The target is a PemK family transcriptional regulator from Paenibacillus polymyxa. Its site is a largely nonpolar patch of β-strands bordered by loops that carry polar and charged side chains, and the binder is a 114-residue nanobody.

Target sequence: MNATLERERVDAKLIKKFDVWMADLGKPEGSVQAGVRPVMVISNNIGNRFSPVVVVVPITAQIQKAKLPTHVLMRKEDCGIDRDSVVQFEQHITILKDKLSVKFFEAPAKYRTVMNDALHMSTADI

Starting nanobody: QVQLVESGGGLVQAGGSLRLSCAASGSAISDLDIGWYRQAPGKQRELVAAIMSDGGILYADSVKGRFTLSRDNAKNTVYLQMNSLKPEDTAVYYCNVLGNDDYWGQGTQVTVSS

Backbone model:
Amino acid sequence: MNATLERERVDAKLIKKFDVWMADLGKPEGSVQAGVRPVMVISNNIGNRFSPVVVVVPITAQIQKAKLPTHVLMRKEDCGIDRDSVVQFEQHITILKDKLSVKFFEAPAKYRTVMNDALHMSTADI
Amino acid sequence: QVQLVESGGGLVQAGGSLRLSCAASGSAISDLDIGWYRQAPGKQRELVAAIMSDGGILYADSVKGRFTLSRDNAKNTVYLQMNSLKPEDTAVYYCNVLGNDDYWGQGTQVTVSS
């Protein structure tokens, strides 16, 4: 009986910070983004390994005119994506790991600094 | 209500190509978030490619570079072009609106022989 629950945990996907996944964000009531959407993981890898939940931010191909310090543009040339996309680091969403369905790619290393800066800004006391 | 019908499967030798179609009725395809899924015998159904109403297109790592999604709004159809097919791509392929667990079509069988 306990083996079944532990197999569900062992079968959990390998989830890393700044990976892009498809996620089920649920109903459009308590969320800025809803439905099944691409997201980026922003929780650290200790939590990603051991916690039943992860923290994610949405990604959209709708490139906005105005840019917040918390928005990071990912160019299609740098990522294995077919459209330029914006990661919105101010829109933190906590979800169960089982809401992640498929991993698309890891954010390229060249984006790490700007993404960490955007994430830091999203929670900074300013 | 949206209905999606898969077609275009078949038997192909490794290295070959197939084009799958996902024809929509009841709603414009451009308003839908569409995923292609596959299910091999004894495996769970997995999402392999998605085309989003906001213009985003994403591929699972296992098919990236070999599969290409496209949309023809005039025909209200999404296409999955599958190139460089491998025996591991053998599965029943389904298209569906992302997040819809209430309905799955019959799918279209793709068999890749070595």
């Amino acid at each position: 009986m306990n083996a079944t629950l532990e197999r569900e945990r062992v079968d959990a996907k390998l989830i890393k910070k700044f990976d892009v996944w498809m996620a089920d964000l649920g109903k459009p009531e308590g969320s800025v983004q809803a439905g099944v959407r691409p997201v980026m993981v922003i929780s650290n890898n200790i939590g990603n390994r051991f916690s039943p939940v992860v923290v994610v931010v949405p990604i959209t191909a709708q490139i906005q005119k105005a840019k917040l310090p918390t928005h990071v543009l990912m160019r299609k040339e740098d990522c294995g994506i077919d459209r330029d996309s914006v990661v919105q680091f101010e829109q933190h969403i906590t979800i169960l790991k089982d809401k992640l369905s498929v991993k698309f790619f890891e954010a390229p290393a060249k984006y790490r600094t700007v993404m960490n800066d955007a994430l830091h800004m999203s929670t900074a006391d300013i | 209500q949206v209905q999606l019908v898969e077609s275009g499967g078949g038997l192909v030798q490794a290295g070959g190509s197939l084009r799958l179609s996902c024809a929509a009725s009841g709603s414009a395809i451009s308003d839908l978030d569409i995923g292609w899924y596959r299910q091999a015998p004894g495996k769970q159904r997995e999402l392999v490619a998605a085309i989003m109403s906001d213009g985003g297109i994403l591929y699972a790592d296992s098919v990236k570079g070999r599969f290409t999604l496209s949309r023809d709004n005039a025909k209200n159809t999404v296409y999955l072009q599958m190139n460089s097919l491998k025996p591991e791509d053998t599965a029943v392929y389904y298209c569906n609106v992302l997040g819809n667990d209430d309905y799955w079509g019959q799918g279209t069988q793709v068999t890749v022989s070595s």

Numbering is sequential along each chain and follows no antibody scheme. All structures and effects on binding are computed, not measured.

At the start, the nanobody's CDR2 makes most of the contacts, reaching from target P38 and F104 to the loops around A61 and D82. Framework L47 rests on target M22 and V102, framework K64 hydrogen-bonds to the backbone of target F104, and L98 in CDR3 covers target M22 and V36. Each mutant is made from, and compared with, the best design so far, called the incumbent. Mutations are always in the nanobody.

The first mutant, L58I, changes a CDR2 leucine that lies against target P38 and F104. The modelled interface deteriorates sharply, leaving no reliable binding pose. Isoleucine is equally large and hydrophobic, so its branching next to the backbone is the likely problem.

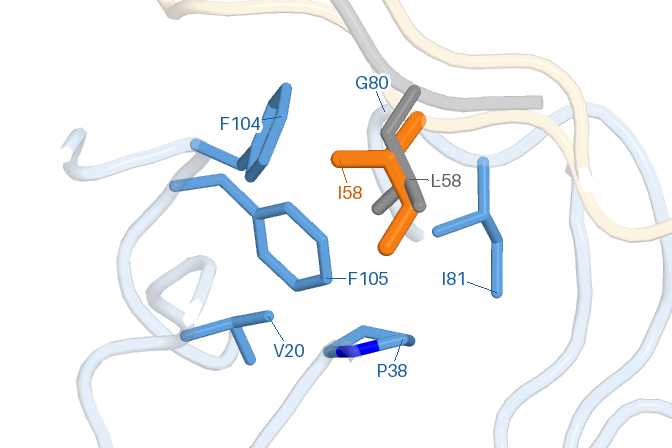
L58I near target P38 and F104, with the old side chain gray, the new one orange and target residues blue. In every panel, a dashed line is a polar contact in that particular model; some don't hold up in repeat predictions, and the text doesn't count them.

D54L and I57V come together in CDR2. D54 forms a salt bridge with target R37, hydrogen-bonds to target T60 and the A61 backbone, and touches Q62, while I57 leans on target D82. The modelled interface deteriorates severely, and the nanobody cannot be placed with confidence. Leucine cannot reproduce aspartate's polar bonds, a plausible cause, though valine may contribute.

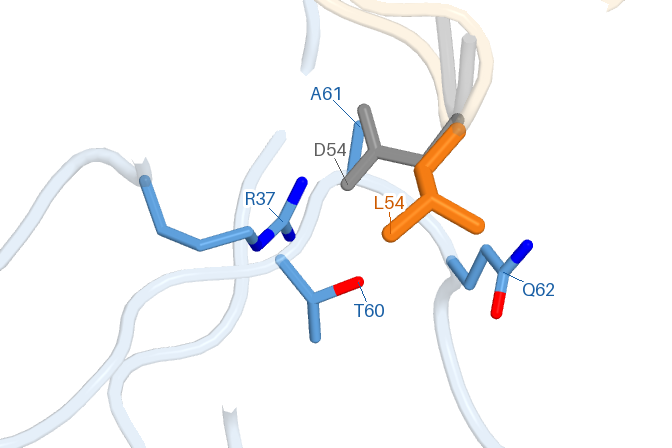
D54L, laid onto the incumbent's pose, beside target R37, T60, A61 and Q62.

Y59E and L98F replace a CDR2 tyrosine that grazes target F104 and the CDR3 leucine on target M22 and V36. The result is a large deterioration, with no dependable pose. Phenylalanine may be too bulky, or glutamate unwelcome near an aromatic surface, but the pair cannot separate these explanations.

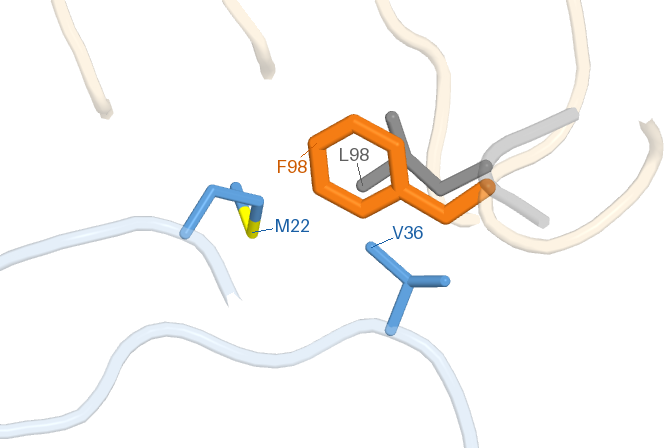
L98F, overlaid on the incumbent's pose, with target M22 and V36.

D54I changes only the aspartate that bonds to target R37, T60 and A61. The modelled interface deteriorates greatly and the pose becomes uncertain. With no second mutation involved, this suggests that a branched hydrocarbon is a poor substitute for a small hydrogen-bond acceptor at this polar edge.

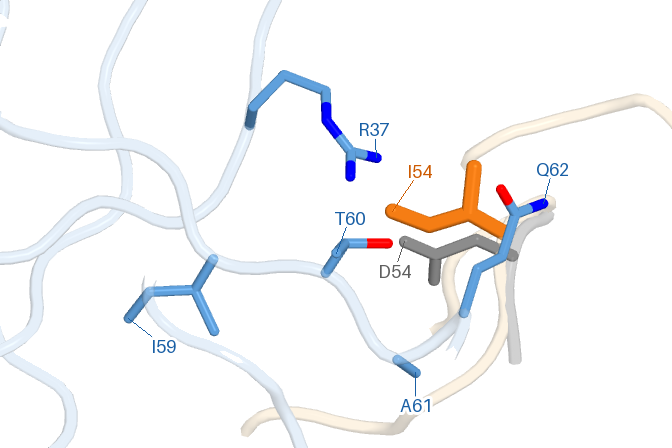
D54I, superimposed on the incumbent's pose, among target R37, T60, A61 and Q62.

G55A and I57R alter a CDR2 glycine whose backbone hydrogen-bonds to target R83 and the isoleucine against target D82. The modelled interface improves, and this mutant becomes the incumbent. A55 meets target P38, while R57 keeps the contact with target D82 and adds a salt bridge and a backbone hydrogen bond to it. Nearby, binder D54 trades its earlier hydrogen bonds for ones made through its backbone, binder L58 reaches target I81, and binder L98 leaves target M22. A polar partner for the acidic D82 plausibly helps, although neither mutation is tested alone.

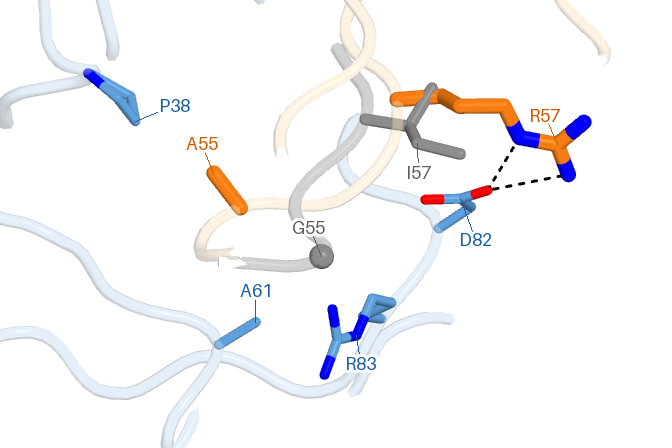
G55A and I57R with target P38, A61, D82 and R83.

R57K and L58I exchange the arginine paired with target D82 and the leucine now touching target I81 and F104. Conservative as both are, the modelled interface deteriorates steeply and no clear pose remains. L58I was damaging alone and could account for this, so little is learned about lysine.

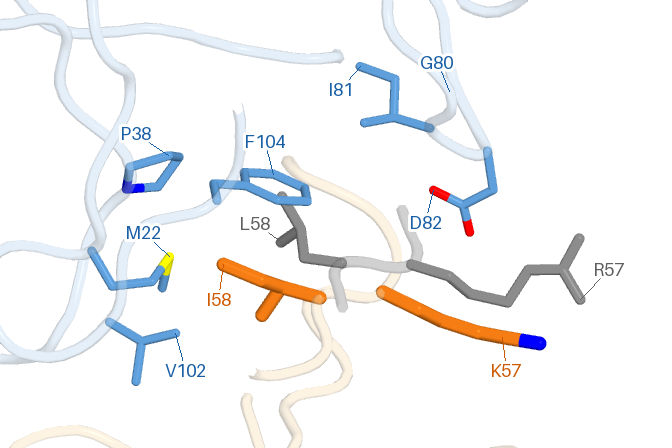
R57K and L58I near target P38, I81, D82 and F104.

G56E and Y59F affect two CDR2 residues in light contact, G56 with target D82 and R83, and Y59 with target K103 and F104. A marked deterioration follows, without a trustworthy pose. Glutamate would bring bulk and negative charge close to target D82, and the loop may need glycine's flexibility, though the lost tyrosine hydroxyl could also matter.

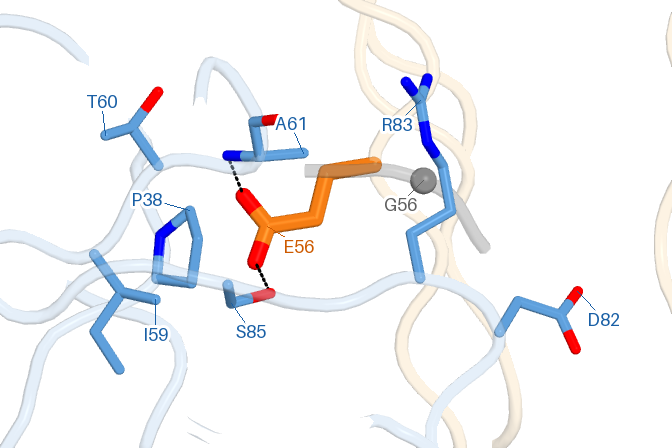
G56E with target P38, D82, R83 and S85.

L58Y puts an aromatic ring in place of the leucine against target I81 and F104. The modelled interface improves, and L58Y joins G55A and I57R in the incumbent. The tyrosine contacts target P38, F104 and F105, and binder M52 now reaches target M22. A broad, flat ring probably fits this proline and phenylalanine surface better than either leucine or isoleucine.

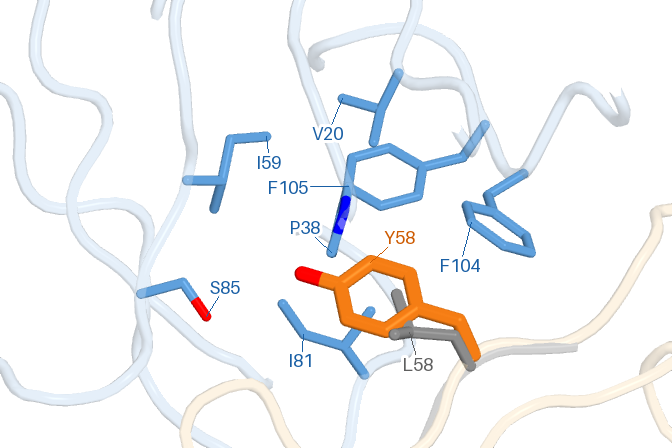
L58Y among target P38, I81, F104 and F105.

Y58F removes the hydroxyl from the ring on target P38, F104 and F105, while G99S changes a CDR3 glycine that skims target V36. The modelled interface is essentially unchanged, so the incumbent stays. F58 retains target P38 and F104 but not F105, S99 remains peripheral, and binder M52 shifts from target M22 to R37. The ring appears to matter more than its hydroxyl.

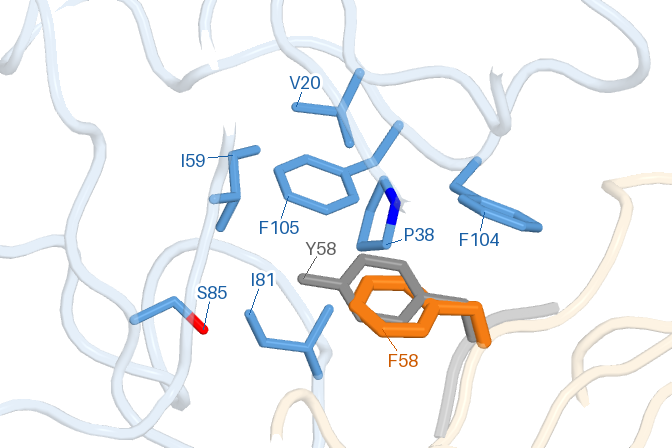
Y58F beside target P38, F104 and F105.

S53V, at a CDR2 serine whose backbone hydrogen-bonds to target R83, is paired with Y58F on the aromatic patch. The modelled interface holds about level, and neither mutation is kept. V53 only brushes target R83, F58 contacts target P38, F104 and F105, and binder M52 loses target M22. Both the tyrosine hydroxyl and the bond to R83 seem dispensable.

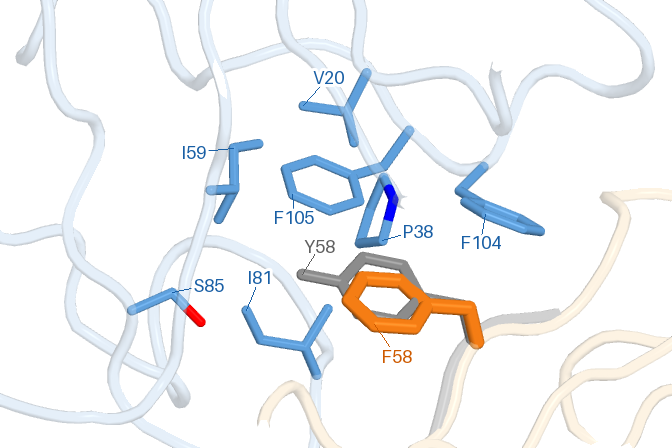
Y58F with target P38, I81, F104 and F105.

A55L and R57H replace the alanine on target P38 and the arginine bonded to target D82. Here the modelled interface deteriorates heavily, with no settled placement. Leucine may overfill a space that accepts glycine or alanine, and the mostly neutral histidine is unlikely to sustain the salt bridge. Either could be responsible.

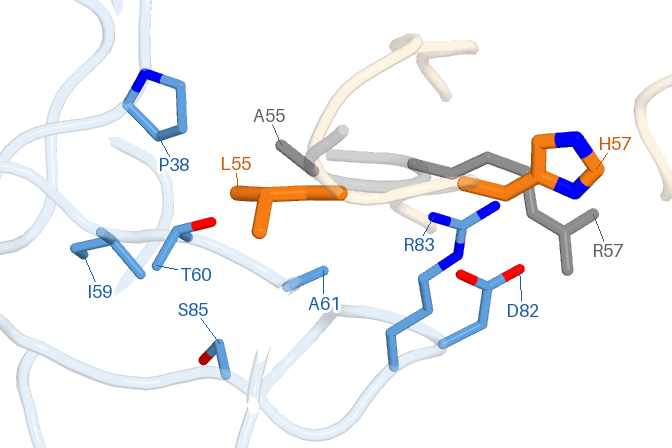
A55L and R57H near target P38, A61, D82 and R83.

D54H and R57K change the aspartate that engages target R37 and T60 through Q62, along with the arginine on target D82. The deterioration is large, and no convincing pose emerges. This fits a need for aspartate at position 54, given the other replacements there, but lysine's share is unresolved.

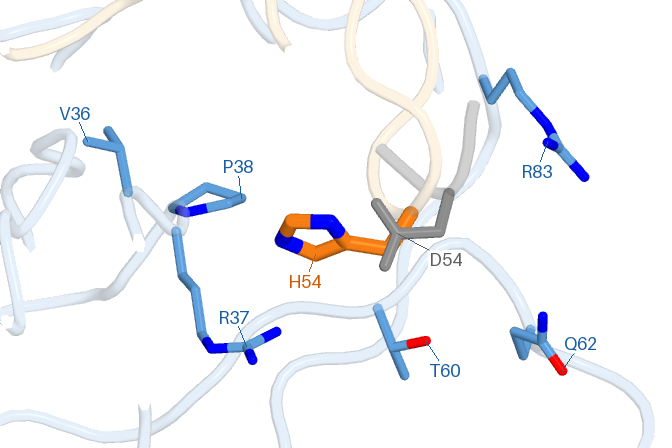
D54H beside target R37, T60 and Q62.

Y58E and Y59N remove neighbouring rings, the first seated on target P38, F104 and F105, the second just reaching F104. The modelled interface deteriorates drastically and loses its defined pose. Placing a carboxylate on that nonpolar patch is probably costly, although Y59N may add to the damage.

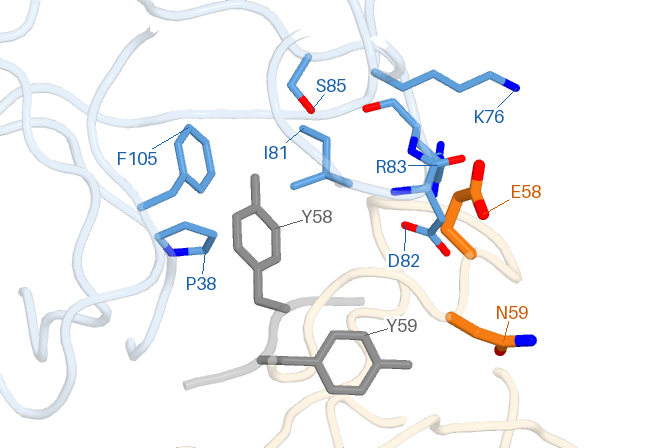
Y58E and Y59N, laid onto the incumbent's pose, with target P38, I81, D82 and F105.

S53Y changes the serine whose backbone bonds to target R83. The modelled interface deteriorates sharply, leaving the nanobody's position in doubt. The contacts do not explain this, since the valine mutant lost that bond without evident harm. The much larger tyrosine may disturb the shape of CDR2.

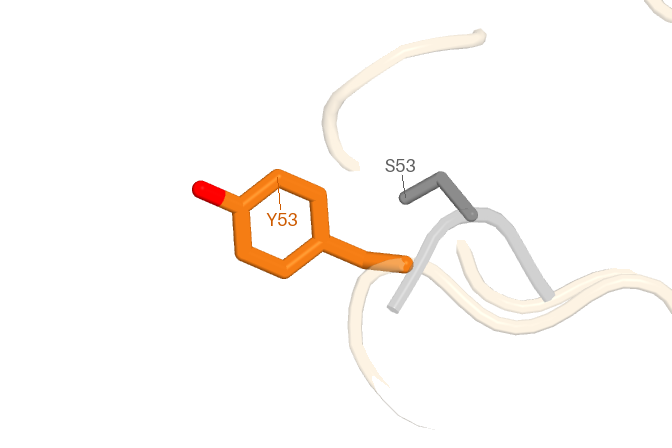
S53Y, with no target residue close enough to be drawn.

Y58F and L98N alter the tyrosine on target P38, F104 and F105 and the leucine on target V36. Together they cause a severe deterioration, with no reliable pose. Because Y58F was tolerated in two other mutants, suspicion falls on L98N, which offers a polar amide to a hydrophobic valine.

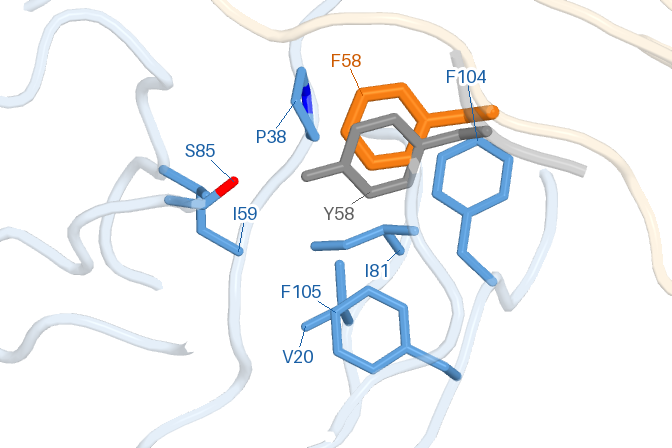
Y58F near target P38, F104 and F105.

A55G and R57S shorten the alanine against target P38 and the arginine paired with target D82. The modelled interface improves, making this mutant the incumbent. S57 hydrogen-bonds to target D82 through both side chain and backbone, while G55 makes only glancing contacts. Binder D54 regains its original hydrogen bonds to target T60 and A61 but loses its salt bridge with R37. Binder M52 moves from target M22 to R37, and binder S53 loses its bond to target R83. The smaller residues may let CDR2 settle into better hydrogen-bonding geometry, though the credit belongs to the pair.

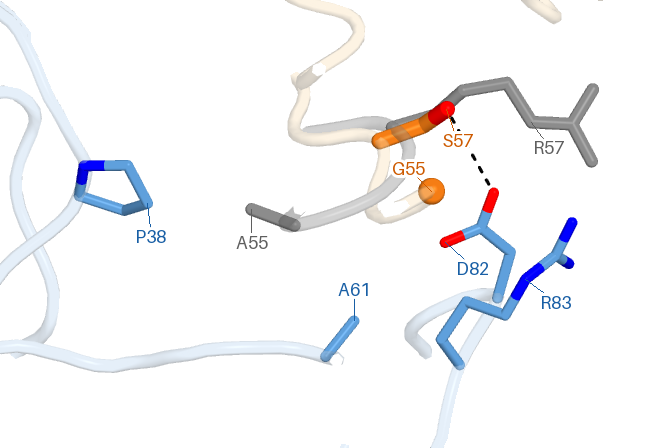
A55G and R57S with target P38, A61, D82 and R83.

This incumbent is the best design overall. It differs from the start only by I57S and L58Y, yet its modelled interface is far better and is predicted with confidence.

Final nanobody: QVQLVESGGGLVQAGGSLRLSCAASGSAISDLDIGWYRQAPGKQRELVAAIMSDGGSYYADSVKGRFTLSRDNAKNTVYLQMNSLKPEDTAVYYCNVLGNDDYWGQGTQVTVSS

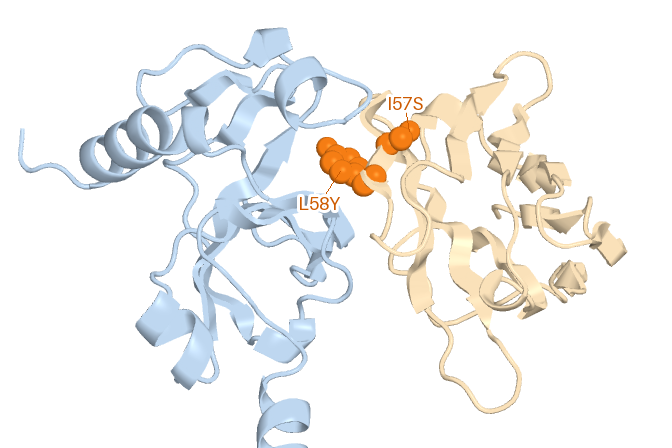
The whole final complex, with the target pale blue, the nanobody pale orange and the side chains that differ from the start as orange spheres.

The predictions favor a binder that covers the nonpolar strands and hydrogen-bonds along their edges, mainly through CDR2. Binder position 58 does best with an aromatic ring, tyrosine or phenylalanine, over target P38, F104 and F105. Position 54 favors aspartate facing target T60 and A61, and position 57 a hydrogen-bonding partner for target D82, with serine alongside G55 the best combination seen. Neither salt bridge appears essential. The supporting contacts are binder M52 on target R37 and P38, binder L47 on target M22 and V102, binder K64 at the target F104 backbone, and binder L98 on target M22 and V36, of which only L98 was varied.

On the binder, the predictions argue against isoleucine at 54 or 58 and tyrosine at 53. With less certainty, because the evidence comes from paired mutations, they also disfavor other replacements of D54, bulk at 55, negative charge at 56 or 58, and an aromatic or polar substitute for L98.